Engineer: The target is a flavin reductase like domain-containing protein from Bacillales, possibly a single domain of it: MGKFATGITVVTTTDADGKPQGMTVNAFTSLSLEPPMLLVCLDNKSSTLTHILESRKFCVHFLSEEQEAVSRAFARKGEADKFEGFPYFAGETGVPVLEGCLAYVECGLRKAVEGGDHQILLGDGLKLVVPSSGAGPLLFFGGKYGRLAEEAEAS

The starting minibinder is: SNEILETLLSKMLKEPEKYREAFRELYEDMLEAGFKFSEELKEAAEAVIAGDYEKARRLLEEIMAQ

The predicted pose of the binder on its target:
């Protein structure tokens, strides 16, 4: 579980009309299981942040190493429909949940505090799902995407 | 549980005056939510809140070295 702290995530929510919104987060994200809570930092200028503050709910997706395309699409700024071409469904809270991720957490917004040019969101983890998958996490370091190296097993 | 606070401390101590108030609010909320942190880690967090950043860095380094 601690390995998710270095991976790339996508945060999703709905706007007032129920339309899906989302953005890639490769900065600070941290998950606790007991109690079930999550921290994520979003840029103050993000439209996704504005929608989270209004909807009071969001989903954090820990991307798999196979999801570089998702990461790139949700990192783009502008008006393009980021969800086009990426299967998703409505979660139990109604937020969009992207398929294929390593894990996702549906959250209720507990608190948002300003931390410089970002907002730090503290979310209550309402539902954690870890789909059955053998894929590792999508990483971003040194300005490049990466994945964990395969290790030789000792036995 | 400890990892979330360790990560938060590591990030904020790079610019502690900028983030001290945000840190205090988050730390207090995590305690209210029922987080259980080690006594050493709580001492480091409280040092940040008191503005003693050198003490907080020293404590965090000791925690991370273990």
């Amino acid at each position: 579980m601690g390995k998710f702290a270095t991976g790339i995530t996508v945060v999703t929510t709905t706007d007032a009309d129920g339309k899906p919104q989302g953005m890639t987060v490769n900065a600070f994200t941290s998950l606790s299981l007991e109690p079930p809570m999550l921290l994520v930092c979003l840029d103050n200028k993000s439209s996704t942040l504005t929608h989270i503050l209004e909807s009071r709910k969001f989903c954090v997706h820990f991307l798999s190493e196979e999801q570089e395309a998702v990461s790139r699409a949700f990192a783009r700024k502008g008006e393009a429909d980021k969800f086009e071409g990426f299967p998703y469904f409505a979660g139990e809270t109604g937020v969009p949940v992207l398929e294929g991720c390593l894990a996702y957490v549906e959250c209720g917004l507990r608190k948002a505090v300003e931390g410089g040019d970002h907002q730090i969101l503290l979310g209550d983890g309402l539902k954690l799902v870890v789909p059955s998958s053998g894929a590792g996490p999508l990483l971003f370091f040194g300005g490049k995407y990466g994945r964990l190296a395969e290790e030789a097993e000792a036995s | 549980s400890n990892e979330i606070l360790e990560t938060l401390l590591s990030k904020m101590l790079k610019e502690p005056e900028k983030y001290r108030e945000a840190f205090r609010e988050l730390y207090e909320d995590m305690l209210e939510a029922g987080f259980k942190f080690s006594e050493e880690l709580k001492e480091a967090a409280e040092a940040v809140i008191a503005g003693d950043y050198e003490k907080a860095r020293r404590l965090l380094e000791e925690i991370m070295a273990q």

Which site are we looking at?

Analyst: A patch of target strands carrying F28, S30, L31, S32, M37, L39, R110, K111, V113, E114, G115, I120 and L122, plus loop residues E34, P35 and G116. Every structure and binding verdict here is computed from a modeled interface, not measured. The starting binder has no reliable placement on the target.

Engineer: The first round is G34I, in a binder loop with no established contacts. Is it a predicted upgrade?

Analyst: No, a downgrade. The binder still can't be placed, so contacts offer no explanation. We keep the starting sequence.

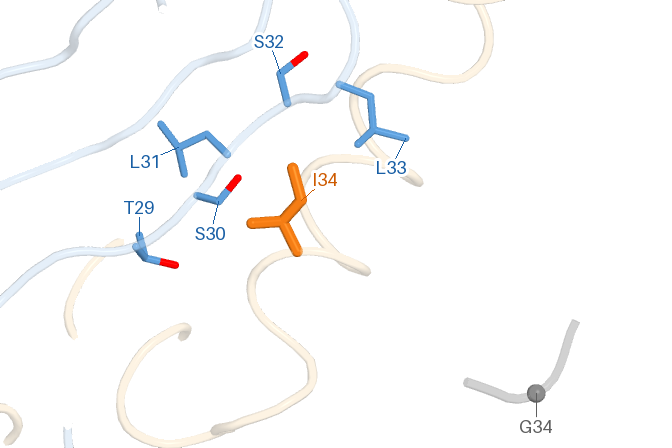
G34I near target S30, L31 and S32, with the old binder laid onto the new pose; old side chains are gray, new ones orange and target residues blue. Dashes in these pictures mark polar contacts in a single prediction; the text goes by what most predictions agree on, which may be fewer bonds.

Engineer: Rate D29E, in the binder's second helix, also without known contacts: helps, hurts or neutral?

Analyst: It helps greatly in the prediction and becomes the working design. The binder now settles, with E29 against target R110, K111 and L122 and a salt bridge to R110. The charge is unchanged, so the extra methylene probably supplies the necessary reach.

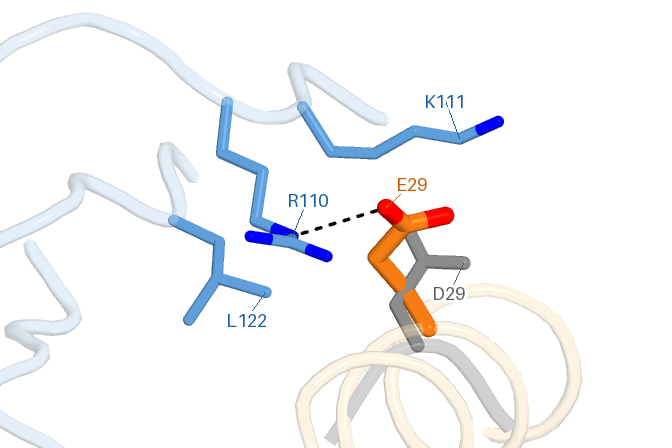
D29E with target R110, K111 and L122.

Engineer: I4 in our first helix touches target S32 and L39. Does I4M strengthen the hold?

Analyst: Yes, predicted binding strengthens, and we keep it. M4 adds target S30, L31, M37 and L38, although binder T7, L8 and K18 lose contact with S30, L39 and G116, respectively. A flexible, unbranched chain probably follows this surface better.

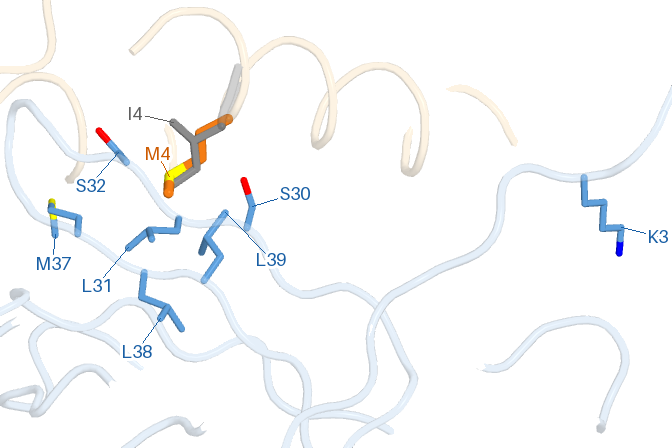
I4M with target S30, L31, S32, M37, L38 and L39.

Engineer: A33, in our second helix, rests against target M37. What's the likely effect of A33D?

Analyst: Likely a large loss in binding, with no dependable pose. A charged group may be costly beside that nonpolar methionine.

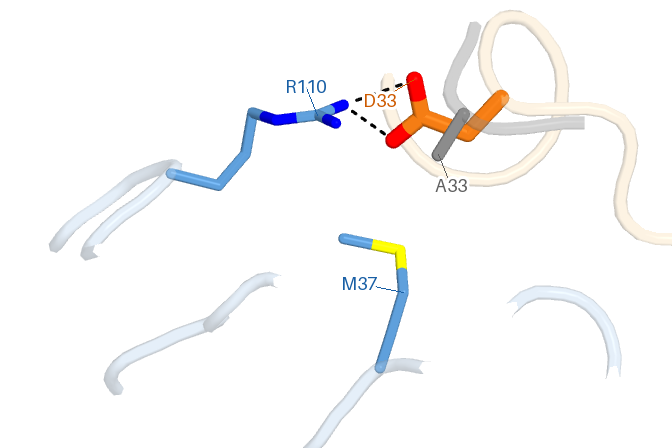
A33D with target M37 and R110.

Engineer: L26, on the same helix, meets target V113 and I120. Is L26E an upgrade?

Analyst: No, a steep predicted downgrade, and the binder loses its placement. Burying a carboxylate against hydrocarbon side chains probably strips its water without providing a partner.

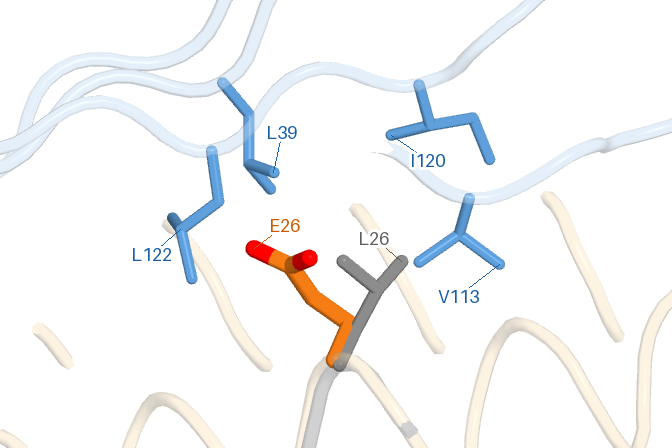
L26E laid onto the earlier design's pose, with target L39, V113, I120 and L122.

Engineer: K11 in our first helix lies against target F28. How do you rate K11Y?

Analyst: Neutral in the model, so K11 stays. Tyrosine also touches F28, while binder L8, K18 and A22 pick up target L39, G116 and V113. The ring may simply replace what lysine's hydrocarbon stem provides.

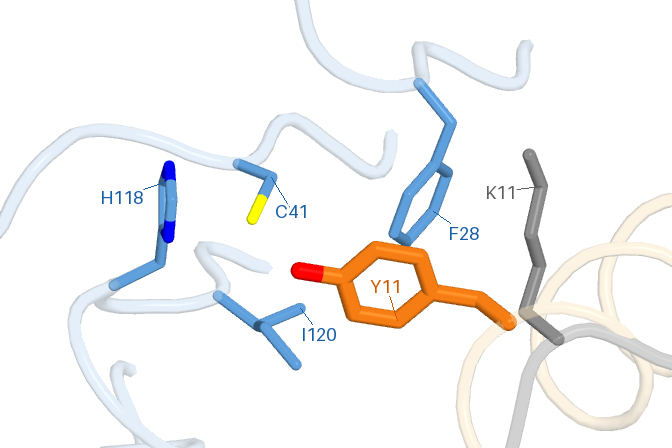
K11Y with target F28, H118 and I120.

Engineer: Our L8 also touches target F28. Does L8I tighten binding?

Analyst: No, predicted binding stays roughly where it is, and we retain leucine. I8 meets both F28 and L39, but these similarly sized nonpolar chains seem interchangeable here.

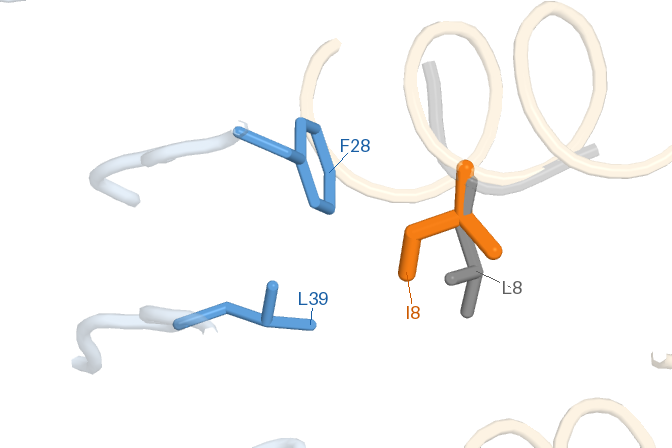
L8I with target F28 and L39.

Engineer: This round pairs S1R with F35E. Our terminal S1 grazes target S32 and E34, and loop residue F35 sits against S32, P35 and M37. What should we expect?

Analyst: Likely no real change, and neither is kept. R1 makes no lasting contact. E35 still touches P35 and M37 and hydrogen-bonds to S32, while contacts shift elsewhere, including binder M4 trading target S30 and L31 for L122. The hydrogen bond may offset losing the ring, but the pair can't establish that.

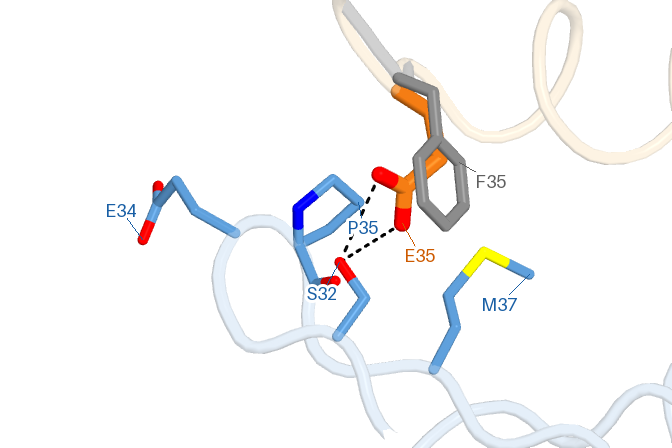
F35E with target S32, E34, P35 and M37.

Engineer: Take E29V with F35Y. E29 bridges to target R110 and touches K111 and L122, while F35 covers S32, P35 and M37. An upgrade?

Analyst: No, a major predicted downgrade, without a trustworthy pose. Valine can't make the salt bridge, a plausible cause, though either swap could contribute.

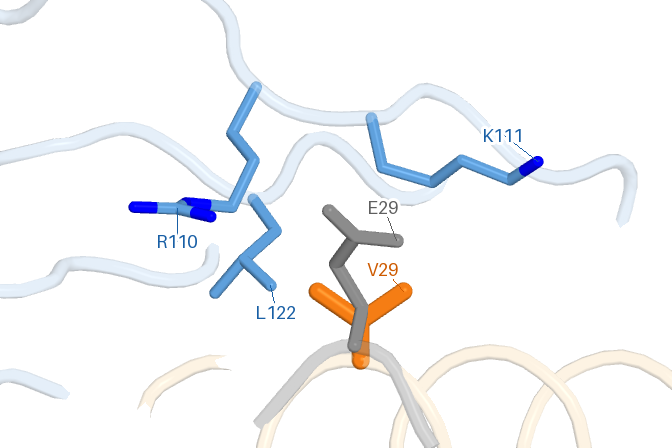
E29V with target R110, K111 and L122.

Engineer: Then rate F35Y alone, replacing that ring against target S32, P35 and M37.

Analyst: It hurts predicted binding. Y35 keeps P35 and M37 but loses S32, and binder M4 loses target S30. The added hydroxyl may fit poorly. The loss is milder than the pair's, suggesting E29V does damage of its own.

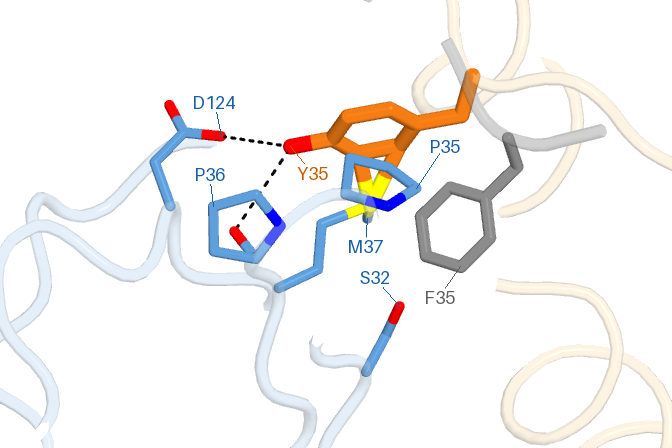
F35Y with target S32, P35 and M37.

Engineer: Next come L8Y and E25F. Our L8 touches target F28, and E25 in our second helix touches V113. Do they strengthen the hold?

Analyst: No, predicted binding gets much weaker and the placement becomes uncertain. Either ring could crowd the interface, and we can't separate their effects.

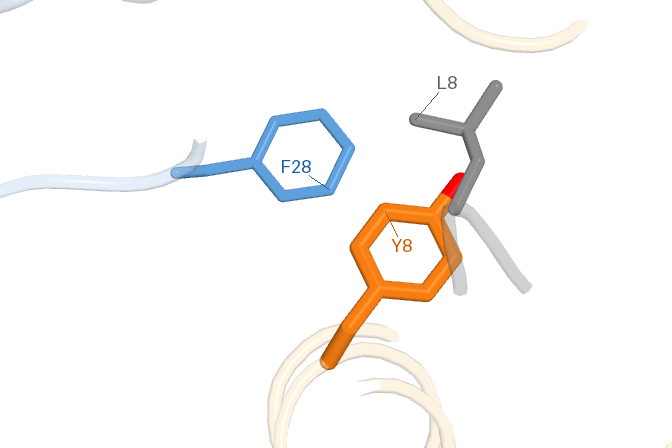
L8Y laid onto the earlier design's pose, with target F28.

Engineer: What's the likely effect of A33V with V48F? A33 touches target M37, and V48 in our third helix has no persistent target contact.

Analyst: Likely a gain, and both join the working design. V33 lies against target R110, binder L8 regains L39, and F48 stays off the target. Valine may fill space along arginine's stem, or phenylalanine may act through the binder's fold. Neither gets sole credit.

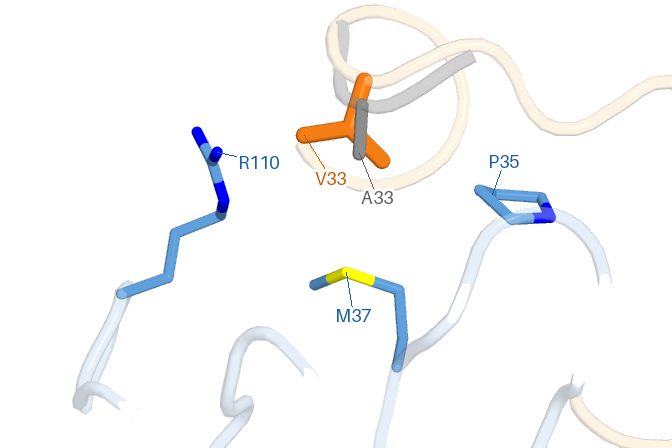
A33V with target P35, M37 and R110.

Engineer: Is F35W an upgrade on the phenylalanine touching target S32, P35 and M37?

Analyst: No, a large predicted downgrade. Tryptophan touches the same residues, so the contacts don't explain it. Together with tyrosine, it suggests little tolerance for anything bigger than phenylalanine.

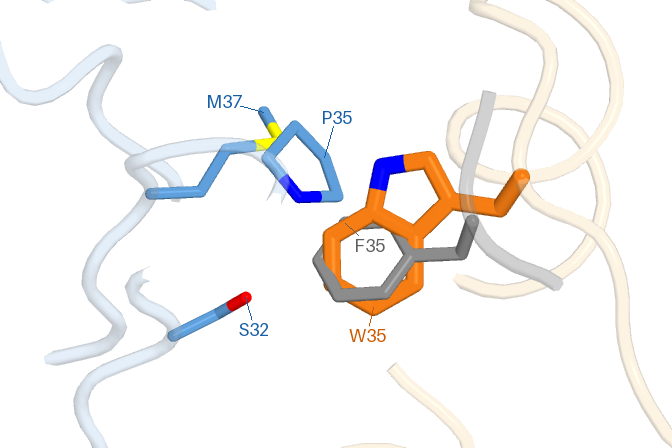
F35W with target S32, P35 and M37.

Engineer: Rate T7S with E29K. T7 in our first helix touches target F28, and E29 has its R110 bridge alongside K111 and L122.

Analyst: The pair hurts badly in the prediction, leaving no settled pose. Lysine would bring positive charge to the already positive R110 and K111. That seems the likelier culprit, but losing threonine's methyl group could matter too.

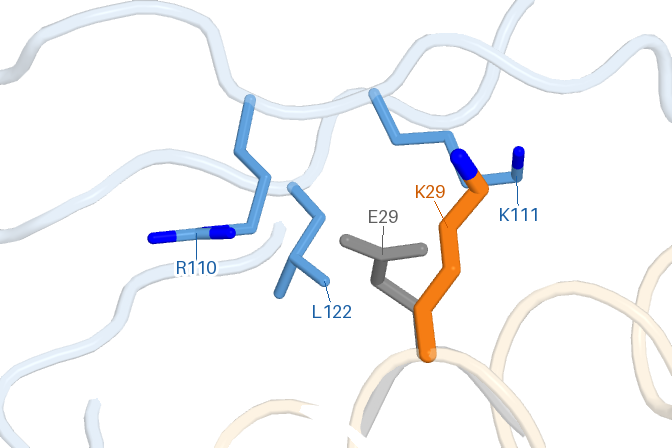
E29K laid onto the earlier design's pose, with target R110, K111 and L122.

Engineer: Our L8 now meets target F28 and L39, and Y19 in our second helix lies over G115. Do L8F and Y19E together strengthen binding?

Analyst: No, predicted binding weakens sharply, and the binder can't be reliably placed. Phenylalanine may be too bulky at position 8, or glutamate may poorly replace a flat ring over glycine's exposed backbone. The blame is unresolved.

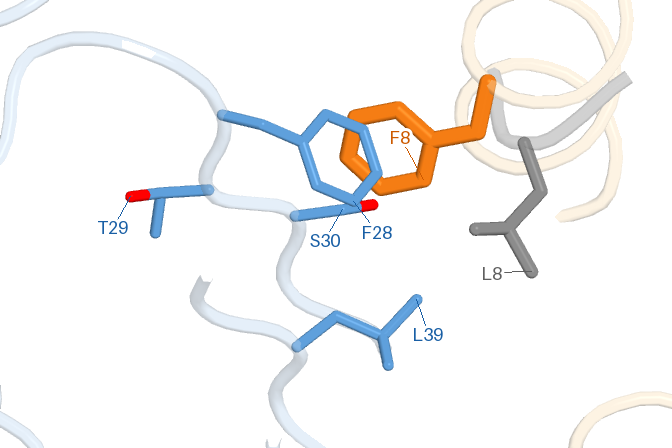
L8F laid onto the earlier design's pose, with target F28 and L39.

Engineer: What about E29N alone, at our contact with target R110, K111 and L122?

Analyst: Likely a large loss. N29 touches only K111, and the salt bridge is gone. Asparagine is shorter and uncharged. Since aspartate also fares poorly, this position appears to need both length and negative charge.

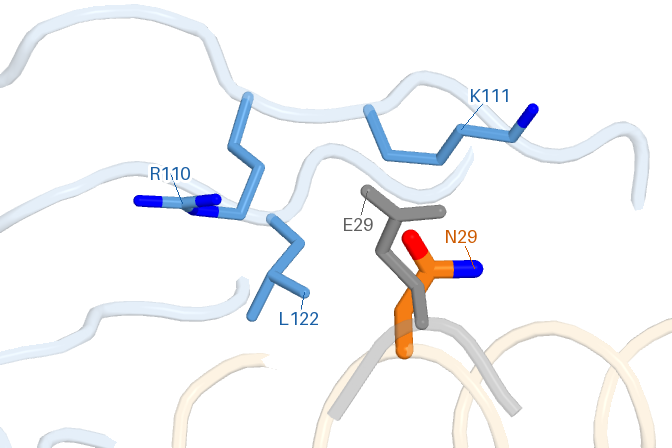
E29N with target R110, K111 and L122.

Engineer: Is L26H an upgrade over the leucine against target V113 and I120?

Analyst: No, a severe predicted downgrade, with no convincing pose. Histidine's polar ring probably suits this greasy patch poorly, echoing glutamate.

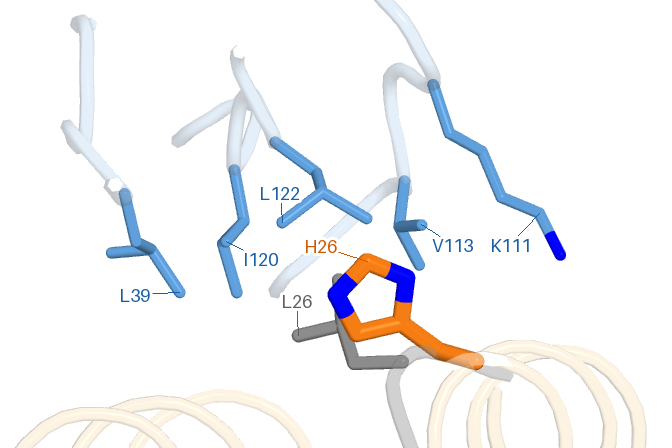
L26H with target V113, I120 and L122.

Engineer: Rate L26I, replacing the same leucine against target V113 and I120.

Analyst: It helps in the model and enters the working design. I26 keeps both and adds L122, though binder M4 loses target L38 and E29 no longer nestles against K111. Isoleucine stays nonpolar, and its earlier branch probably fits the patch better.

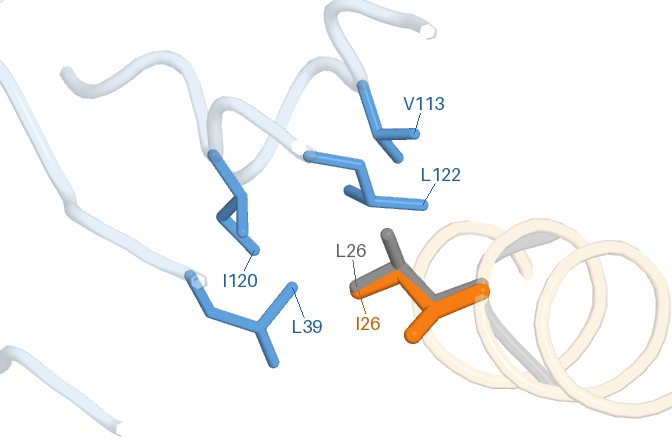
L26I with target V113, I120 and L122.

Engineer: Do K11I and V33D strengthen the hold? Our K11 touches target F28, and V33 now meets both M37 and R110.

Analyst: No, predicted binding gets far weaker, so neither is kept. I11 touches F28 and I120, and D33 forms a salt bridge with R110 but leaves M37. Other contacts rearrange, with binder L8 losing target F28 and E25 losing V113. The earlier A33D result makes aspartate the suspect despite its bridge, though K11I isn't tested alone.

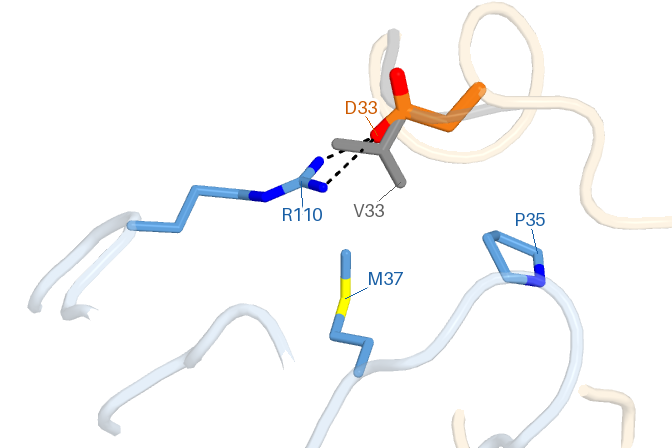
V33D with target P35, M37 and R110.

Engineer: Which design comes out best overall?

Analyst: The one carrying I4M, L26I, D29E, A33V and V48F. It has a confidently modeled interface and far better predicted binding than the start: SNEMLETLLSKMLKEPEKYREAFREIYEEMLEVGFKFSEELKEAAEAFIAGDYEKARRLLEEIMAQ

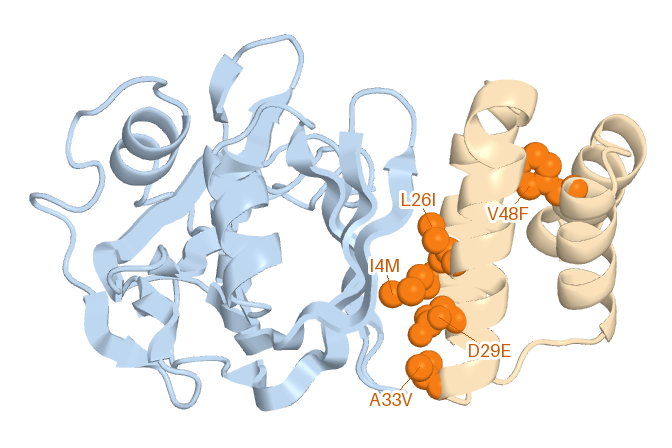
The final complex, with the target pale blue, the binder pale orange and side chains that differ from the start as orange spheres.

Engineer: So what does this target want from a binder?

Analyst: The predictions favor a nonpolar face with a well-placed acid beside it. Binder E29 has the reach and charge to bridge to target R110 and, in this design, K111, which E25 also bridges. Position 26 favors an aliphatic chain, isoleucine over leucine, against target V113, I120 and L122.

On the binder's first helix, flexible M4 spans target S30, L31, S32 and L39, while T7, L8 and K11 gather around F28. Position 8 accepts leucine or isoleucine, and position 11 lysine or tyrosine. Elsewhere, binder Y19 covers target G115, small nonpolar V33 meets M37 and R110, and F35 sits against S32, P35 and M37.

The predictions argue against shortening or neutralizing E29, polar residues at 26, aspartate at 33 and larger rings at 35. Aromatics at 8 and lysine at 29 also look unfavorable, though they appear only in pairs. Extra contacts, even a salt bridge, don't guarantee better predicted binding.